# Editing a nanobody against a YCII-related protein

The nanobody covers a surface where strands, helices and a loop meet, mixing hydrophobic side chains with polar and charged ones. The target is a YCII-related domain-containing protein from Amycolatopsis sp. CA-230715. All structures and outcomes here come from computation, not from measurement.

Target sequence: MTPTNGETVKYLLLICVGDKVEVPPGTPNIDQWLAKVGDRRLHGSEIRPISDAATVRTRSGEVVVSSGPFAETAEHIAGYDLIECADLDEATEIAAAHPVAHFGSVEIRPLHE

Starting nanobody: QVQLVESVGGLVQPGDSLRLSCAASGPTFSNYHMAWFRQVPGKEREFVSHISRDGSTNYADSVEGRFTISRDSAKRTVYLQMNTLAPEDTAAYYCAANTFVGRVYDSDVMYSSWGQGTLVTVSS

Folding the sequences together gives this model.
């Protein structure tokens, strides 16, 4: 429930992992996260490995396609979840409960309405 | 959400083989990574084997070369063929699934659906 006009915000959660993963003891299970987020999760999907990525640019009438992501990062997007909740504080609480927050990163991107 | 039901395990002798199956019902089977884990009472749940949605397989070192995971999309079933069984393989075996494992196929935290488990006993 939003605290004011019942308005909510959509947040894109980018589930990011590095090449080397060590899962800490006490990391919560994903089913606990799915239960917690409930209907606030609108949809999500696993994303194929970064090696399957392609980046496309058109410059001076030429289409240039390069293998891999548009940016070099230590962690790569492996999945996403679209959630809807009251504000960034709530989105942060949801993201912090995700198991990947314990060994990778969950990046929160608010969407415009 | 997928529901998972393991076959009945069994009591076998050292050196025997046993094949476990896990029937999946619910959403499209082809979207799931599938895995087997096992647990001896009083110990942590241990990764056994994984088969990706694309058919790639992975094994714990302790079972590689002896166990084979496979899947049959027509039957919506994943199998674990366990050969050359030893007393150390005695455990409750669990089938697990999720549409996202984030390259973390060997950790139980990434699996959202679980079977009830089936006991495999290898006599000493």
């Amino acid at each position: 429930m939003t605290p004011t006009n019942g308005e909510t915000v959509k947040y894109l959660l980018l589930i990011c992992v590095g090449d080397k993963v060590e899962v800490p003891p006490g990391t919560p299970n994903i089913d606990q996260w799915l239960a917690k987020v409930g209907d606030r999760r609108l949809h999500g999907s696993e994303i194929r490995p970064i090696s399957d990525a392609a980046t496309v640019r058109t410059r001076s009438g030429e289409v240039v396609v390069s293998s891999g992501p548009f940016a070099e990062t230590a962690e790569h997007i492996a999945g996403y979840d679209l959630i809807e909740c009251a504000d960034l504080d709530e989105a942060t609480e949801i993201a912090a409960a995700h198991p990947v927050a314990h060994f990778g990163s969950v990046e929160i991107r608010p969407l415009h309405e | 959400q997928v529901q998972l039901v393991e076959s009945v395990g069994g009591l076998v002798q050292p050196g025997d083989s046993l094949r476990l199956s896990c029937a999946a019902s619910g959403p499209t089977f082809s979207n799931y990574h599938m895995a087997w884990f096992r647990q001896v009472p009083g110990k942590e749940r241990e990764f056994v084997s994984h088969i990706s949605r694309d058919g790639s397989t992975n094994y714990a070192d302790s079972v590689e070369g002896r166990f084979t995971i496979s899947r049959d999309s027509a039957k919506r079933t994943v199998y674990l063929q366990m050969n050359t069984l030893a007393p150390e393989d005695t455990a409750a075996y669990y089938c697990a699934a999720n549409t996202f494992v984030g390259r973390v196929y060997d950790s139980d935290v990434m699996y959202s659906s679980w079977g009830q488990g089936t006991l495999v006993t290898v006599s000493s």

Numbering runs sequentially along each chain, with no antibody scheme. Residues belong to the binder unless marked as the target's.

In the starting model, the target's strand residue E46 meets H33 of CDR1, R53 of CDR2 and the backbone of V101 and G102 in CDR3. CDR3 also supplies the hydrophobic contacts of F100, V104, V109 and M110. Each mutant is built on and compared with the reference, the best design so far.

## 1. F100L + G102D + V109I

F100L + G102D + V109I scores far below the starting design. Originally, F100 lies against target I15, E46 and A78, G102 hydrogen-bonds to target E46, and V109 rests on the target loop at V23, T27 and P28. The mutant cannot be placed reliably, so its contacts are unknown. An aspartate beside a glutamate may be unfavorable, but none of these CDR3 edits is isolated.

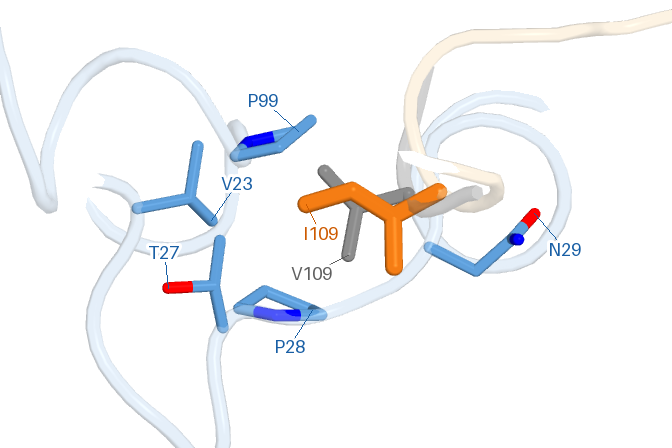
V109I near target V23, T27 and P28, with the old side chain gray, the new one orange and target residues blue. Throughout, dashed lines are the polar contacts of just the one model drawn; the text counts only contacts that most of the models share.

## 2. M110F

M110F is predicted to impair binding severely. The methionine sits against target helix residues P99 and V100, whereas the phenylalanine version has no dependable binding geometry. Both are hydrophobic, so the trouble may be shape: a flexible chain can adapt where a rigid ring cannot.

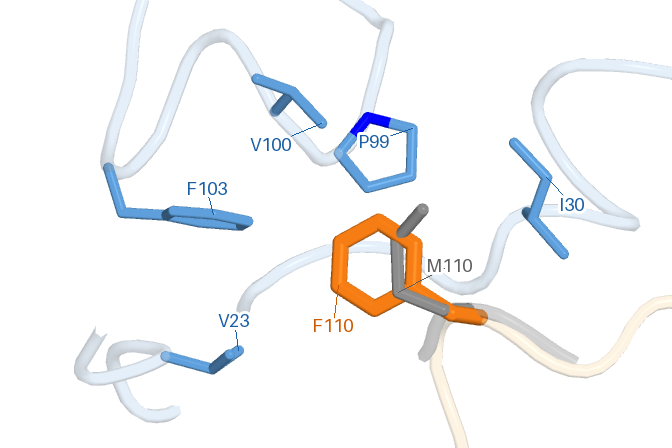
M110F with target I30, P99, V100 and F103.

## 3. S56R + N98R + F100N

S56R + N98R + F100N is predicted to be very harmful. In the reference, S56 of CDR2 has no lasting partner, N98 of CDR3 grazes target I30, and F100 covers part of the target's strands. The mutant gives up that ring and adds two positive charges, but its placement is too uncertain to show what matters.

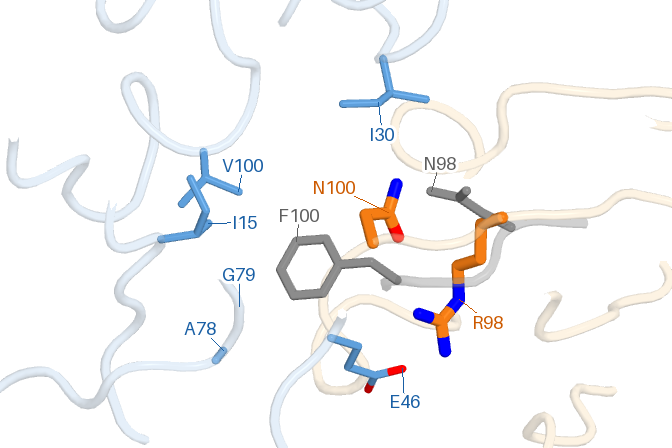
F100N and N98R near target I15, I30, E46 and A78.

## 4. S56R + T99E + R103G

S56R + T99E + R103G scores above the starting design and becomes the reference. Position 56 still has no consistent partner, E99 skims target E46 as threonine did, and G103 now brushes it too. V109 loses its contact with target P28, and M110 with target P99. These contacts do not explain the gain, and no single edit can take the credit.

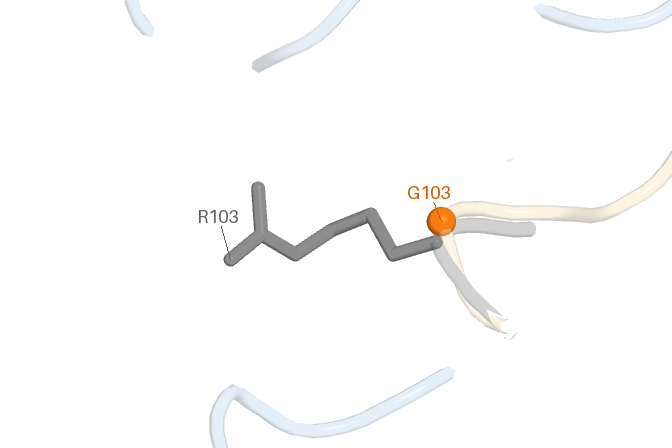
R103G, with no target residue near enough to draw.

## 5. M110F

On the new reference, M110F is predicted to be strongly harmful. Methionine touches target V100, while the ring also reaches target P99 and F103. However, the binder moves: F100 leaves target A78, V101 and G102 lose their backbone hydrogen bonds to target E46, and R56 approaches the similarly positive target R48. Extra local packing seems to come at a cost elsewhere.

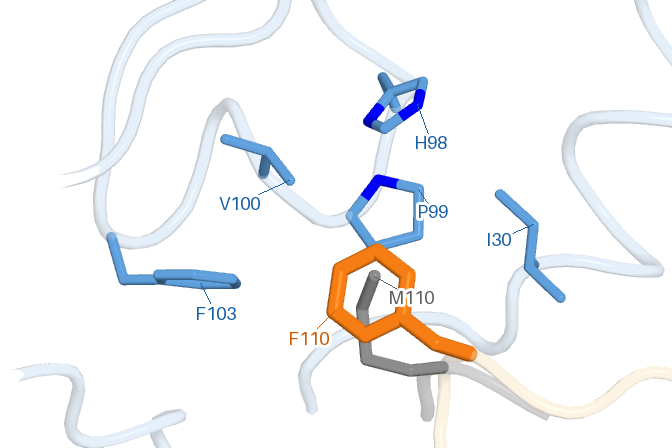
M110F beside target H98, P99, V100 and F103.

## 6. E99Y + Y111E + S112I

E99Y + Y111E + S112I scores far below the reference. Beforehand, E99 lightly contacts target E46, Y111 grazes target N29 and I30, and S112 rests against target D31. These CDR3 edits relocate a negative charge and replace a small polar residue with a branched hydrophobic one. With no trustworthy model of the complex, the cause stays open.

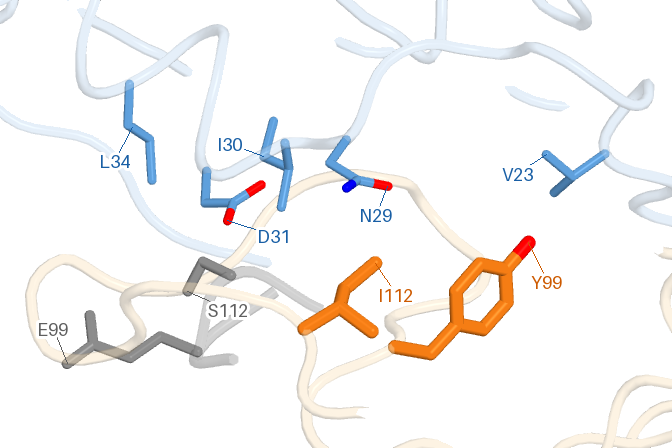
S112I and E99Y near target N29, I30, D31 and L34.

## 7. F100D + V109I + S112H

F100D + V109I + S112H is predicted to impair binding greatly. In the reference, F100 covers target I15, E46, A78 and G79, V109 meets target V23, T27 and I30, and S112 touches target D31. The mutant finds no reliable orientation. Putting a carboxylate near target E46 is a plausible liability, though the other edits could contribute.

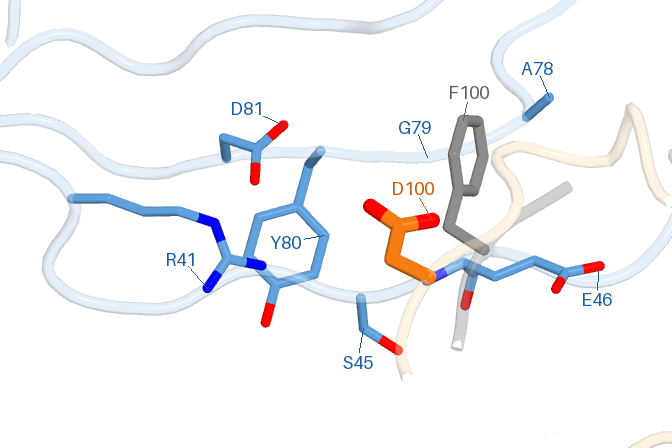
F100D with target R41, S45, E46 and D81.

## 8. S112N

S112N alone scores far below the reference. Serine sits against target D31 in a helix, and with asparagine the complex is no longer predicted with confidence. Isoleucine and histidine here also appear in poorly scoring mutants, which fits a shortage of room, although only asparagine is tested alone.

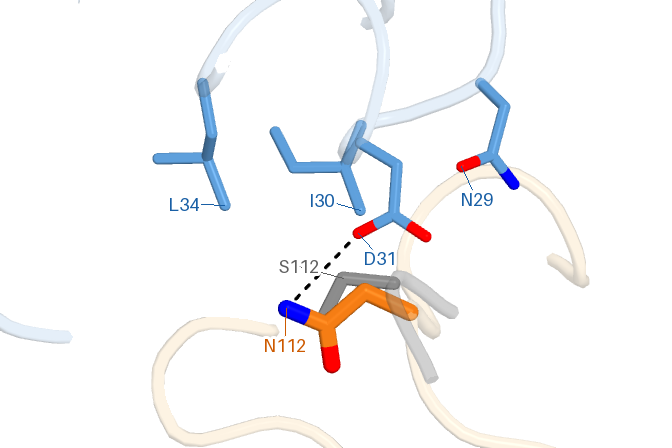
S112N beside target N29, I30, D31 and L34.

## 9. N98S

N98S is predicted to improve binding and is carried forward. Asparagine makes only glancing contact with target I30, and the smaller serine has no persistent target partner. No new interaction accounts for the gain.

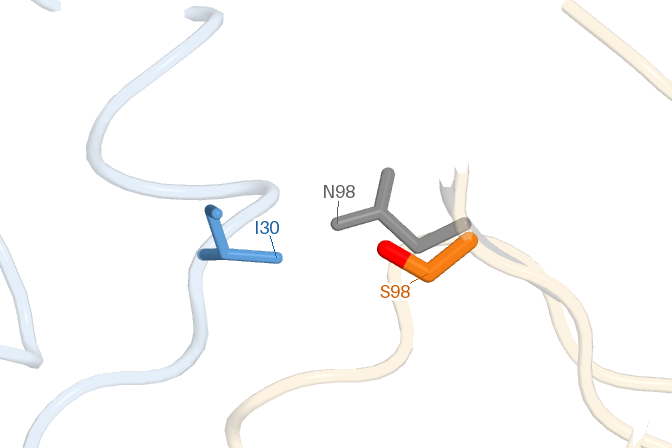
N98S next to target I30.

## 10. S98D + D108N

S98D + D108N is predicted to be very harmful. D98 brushes target I30, which serine does not, and N108 keeps the backbone hydrogen bond that aspartate makes to target N29. The contacts hardly change and leave the loss unexplained. Moving a negative charge within CDR3 might alter the loop's own conformational preferences.

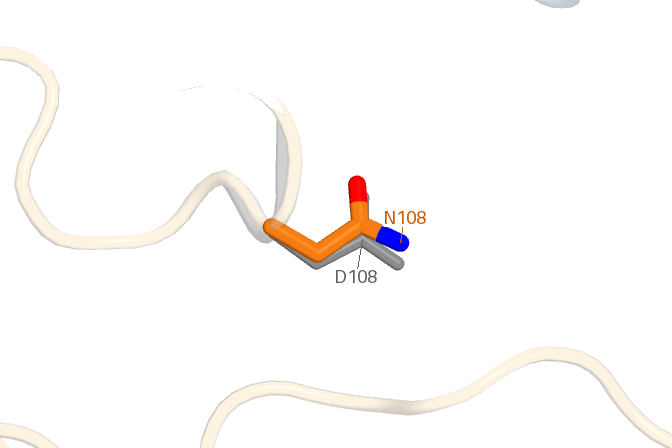
D108N, with no target residue within drawing range.

## 11. S98R

S98R scores below the reference. Unlike serine, arginine reaches target E46 and forms a salt bridge. The binder repositions, bringing V101 and M110 onto target I30 and R56 near target R48. Meanwhile, R53 loses its salt bridge to target E46, H33 its packing there, and F100 its contact with target I15. One salt bridge thus replaces another, and the overall exchange appears unfavorable.

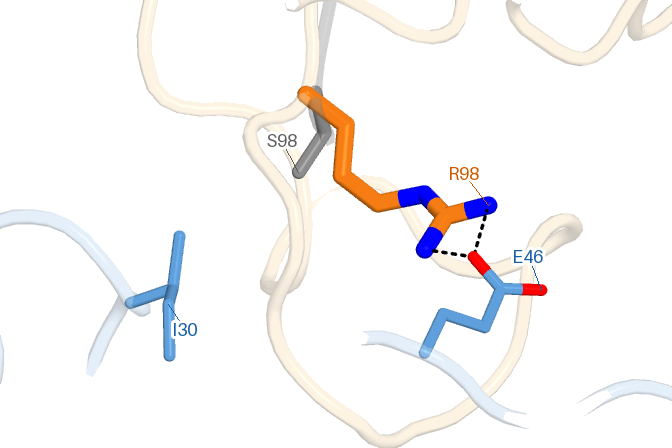
S98R with target I30 and E46.

## 12. M110F

With serine at 98, M110F again scores far below the reference. The ring extends methionine's contact with target V100 to target P99 and F103, this time without evident losses elsewhere. The contacts alone do not explain the drop, but the same outcome in three backgrounds suggests that phenylalanine fits this site poorly.

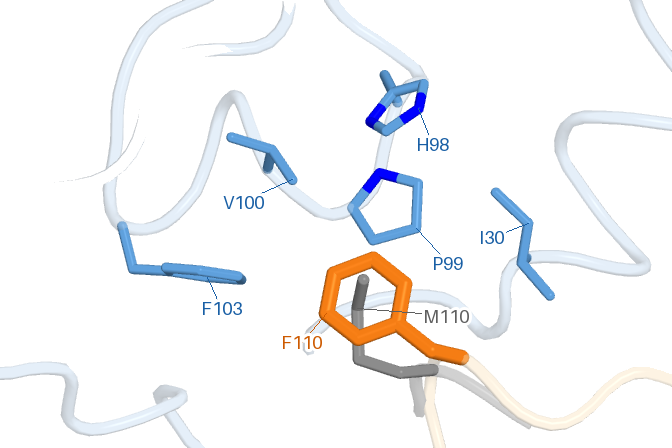
M110F among target I30, P99, V100 and F103.

## 13. F100I

F100I is predicted to impair binding sharply. Phenylalanine lies against target I15, E46 and A78, while isoleucine only skims target L34, R41 and D81. Target E46 loses the R53 salt bridge and the V101 backbone bond, and V104 leaves target V21. R56 gains a salt bridge to target D52 but also nears target R48. Hydrophobic character alone apparently cannot preserve the ring's arrangement.

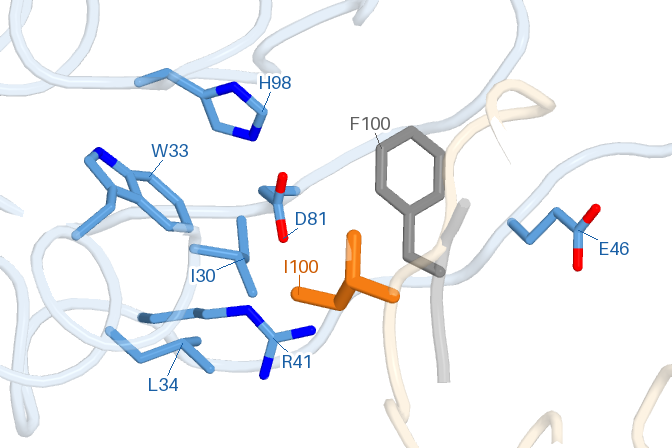
F100I near target L34, R41, E46 and D81.

## 14. N31D

N31D is predicted to be harmless, scoring about level with the reference, and is not carried forward. Neither side chain at this CDR1 position engages the target consistently, which probably explains why the added charge matters little.

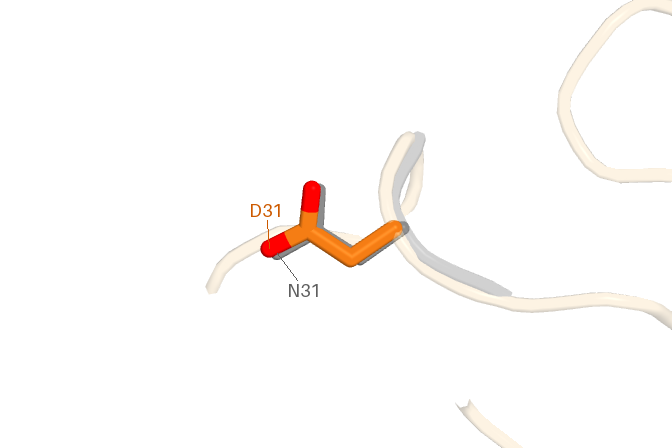
The binder's N31D edit, with no target residue close enough to show.

## 15. E99G + G102D

E99G + G102D scores far below the reference. Position 99 stays in marginal contact with target E46. At 102, a backbone hydrogen bond to that glutamate gives way to a nearby negative charge, and V101 loses its backbone bond as well. Repulsion between carboxylates is a reasonable explanation, but G102D is never tested alone, and glycine at 99 could also loosen the loop.

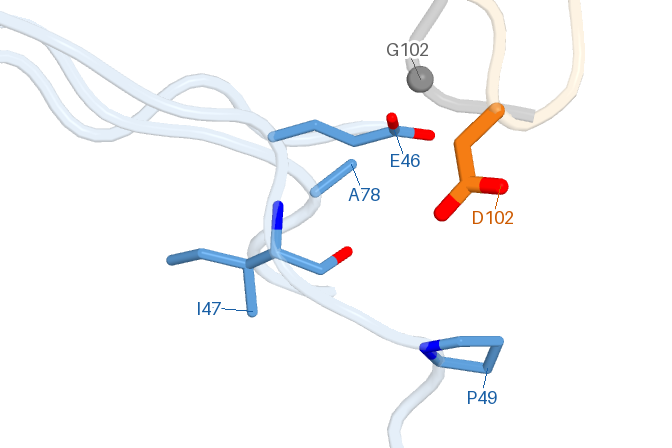
G102D beside target E46, I47, P49 and A78.

## 16. V104L

V104L is predicted to be strongly harmful. Both side chains contact target V21 and F103, so the partners offer no explanation. Leucine is longer and branches farther from the backbone, and this spot may need valine's compact shape.

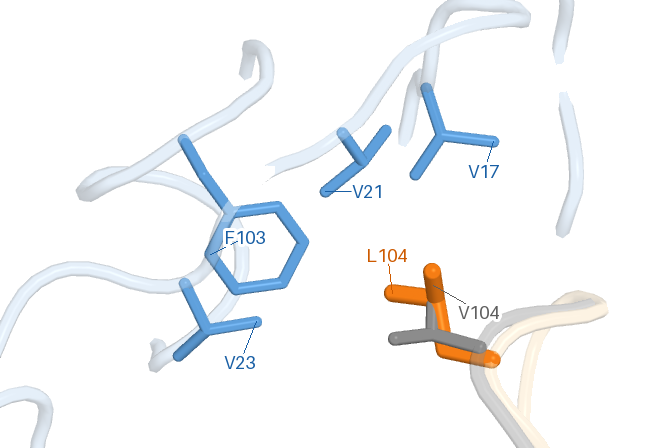
V104L among target V17, V21, V23 and F103.

## 17. S98R + F100N

S98R + F100N is predicted to be helpful and becomes the reference. Position 98, previously unengaged, forms a salt bridge with target E46. N100 trades the ring's packing against target I15, E46 and A78 for hydrogen bonds to target S45 and the backbone of target E46, including a backbone-to-backbone bond.

As the binder resettles, E99 meets target L34, V101 meets target I30, and R56 approaches target R48. Target E46 loses its packing with H33, its salt bridge with R53 and its backbone bond from V101.

Since S98R alone scores lower, F100N is what helps in the presence of R98, perhaps because its amide secures the new position along the strand. Background matters too: this design differs from mutant 3 only by T99E + R103G.

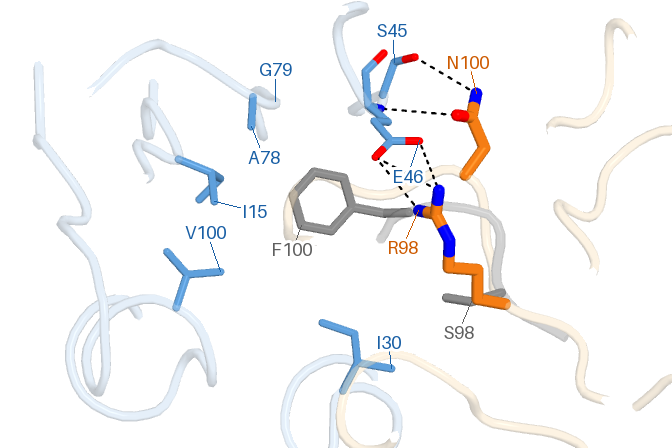
F100N and S98R with target I15, I30, S45 and E46.

## 18. R56K

R56K scores below the new reference. Arginine lies against target R48 despite their shared charge. Lysine stays near that charge, loses the packing and gains a salt bridge to target D52. The flat guanidinium groups of arginines can stack, so the lost contact may be worth more than the new ion pair.

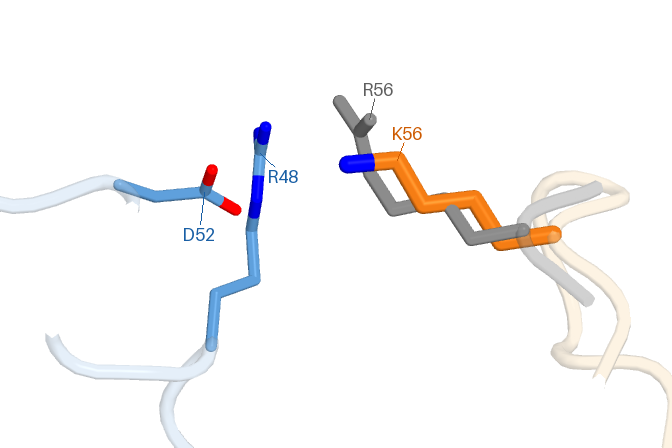
R56K with target R48 and D52.

## 19. N100Y + V109I

N100Y + V109I is predicted to impair binding severely. Tyrosine rests on target S45 without asparagine's hydrogen bonds. I109 retains the backbone bonds to target N29 and I30, but its packing moves from target V23 and T27 to target T27 and N29. E99 also leaves target L34, and M110 leaves target I30. The lost strand bonds are a likely contributor, though the two edits are not separated.

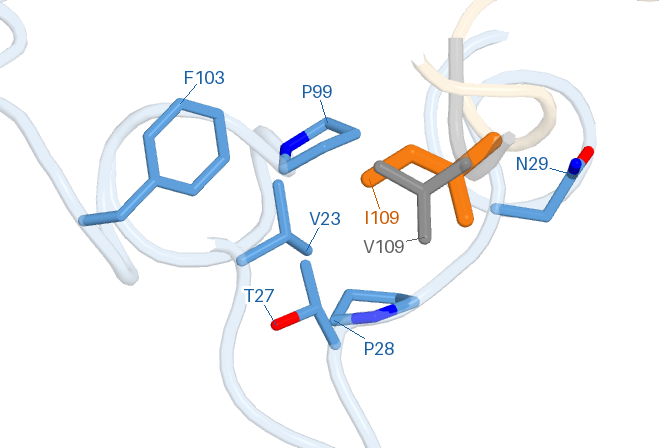
V109I near target V23, T27, P28 and N29.

## The best design and what the target wants

Mutant 17 is the best overall and scores far above the start. It carries S56R + N98R + T99E + F100N + R103G, and its interface is predicted with confidence.

Final sequence: QVQLVESVGGLVQPGDSLRLSCAASGPTFSNYHMAWFRQVPGKEREFVSHISRDGRTNYADSVEGRFTISRDSAKRTVYLQMNTLAPEDTAAYYCAARENVGGVYDSDVMYSSWGQGTLVTVSS

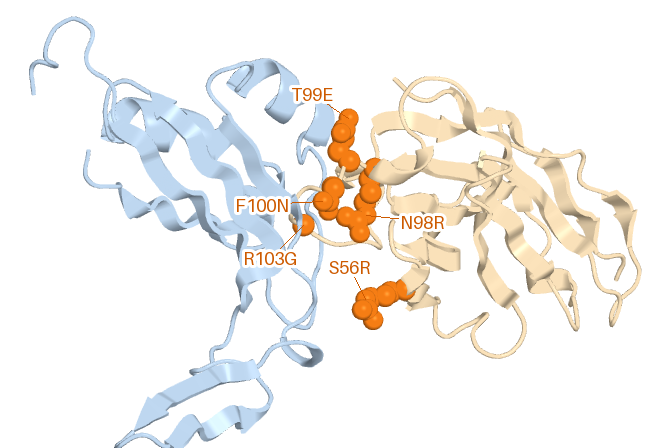
The final complex, with the target pale blue, the binder pale orange and side chains that differ from the start as orange spheres.

The predictions favor polar partners for the target strand at S45 and E46: arginine at 98 for a salt bridge, with asparagine at 100 and histidine at 33 for hydrogen bonds. R98 and N100 are best treated as a pair, and their benefit appears only with E99 and G103 present. With serine at 98, phenylalanine at 100 is much preferred to isoleucine.

Elsewhere, they favor aliphatic side chains of the existing sizes. V101 and M110 contact target I30, V104 meets target V21 and F103, and V109 lies on target V23 and T27 while its backbone bonds to target N29 and I30. Serine is preferred to asparagine at 112, and arginine to lysine at 56.

The clearest edits to avoid are M110F, V104L and S112N, each predicted to be very harmful alone. Aspartate at 98, 100 or 102, tyrosine at 100 and isoleucine at 109 also deserve caution, although the evidence against them comes only from combined edits.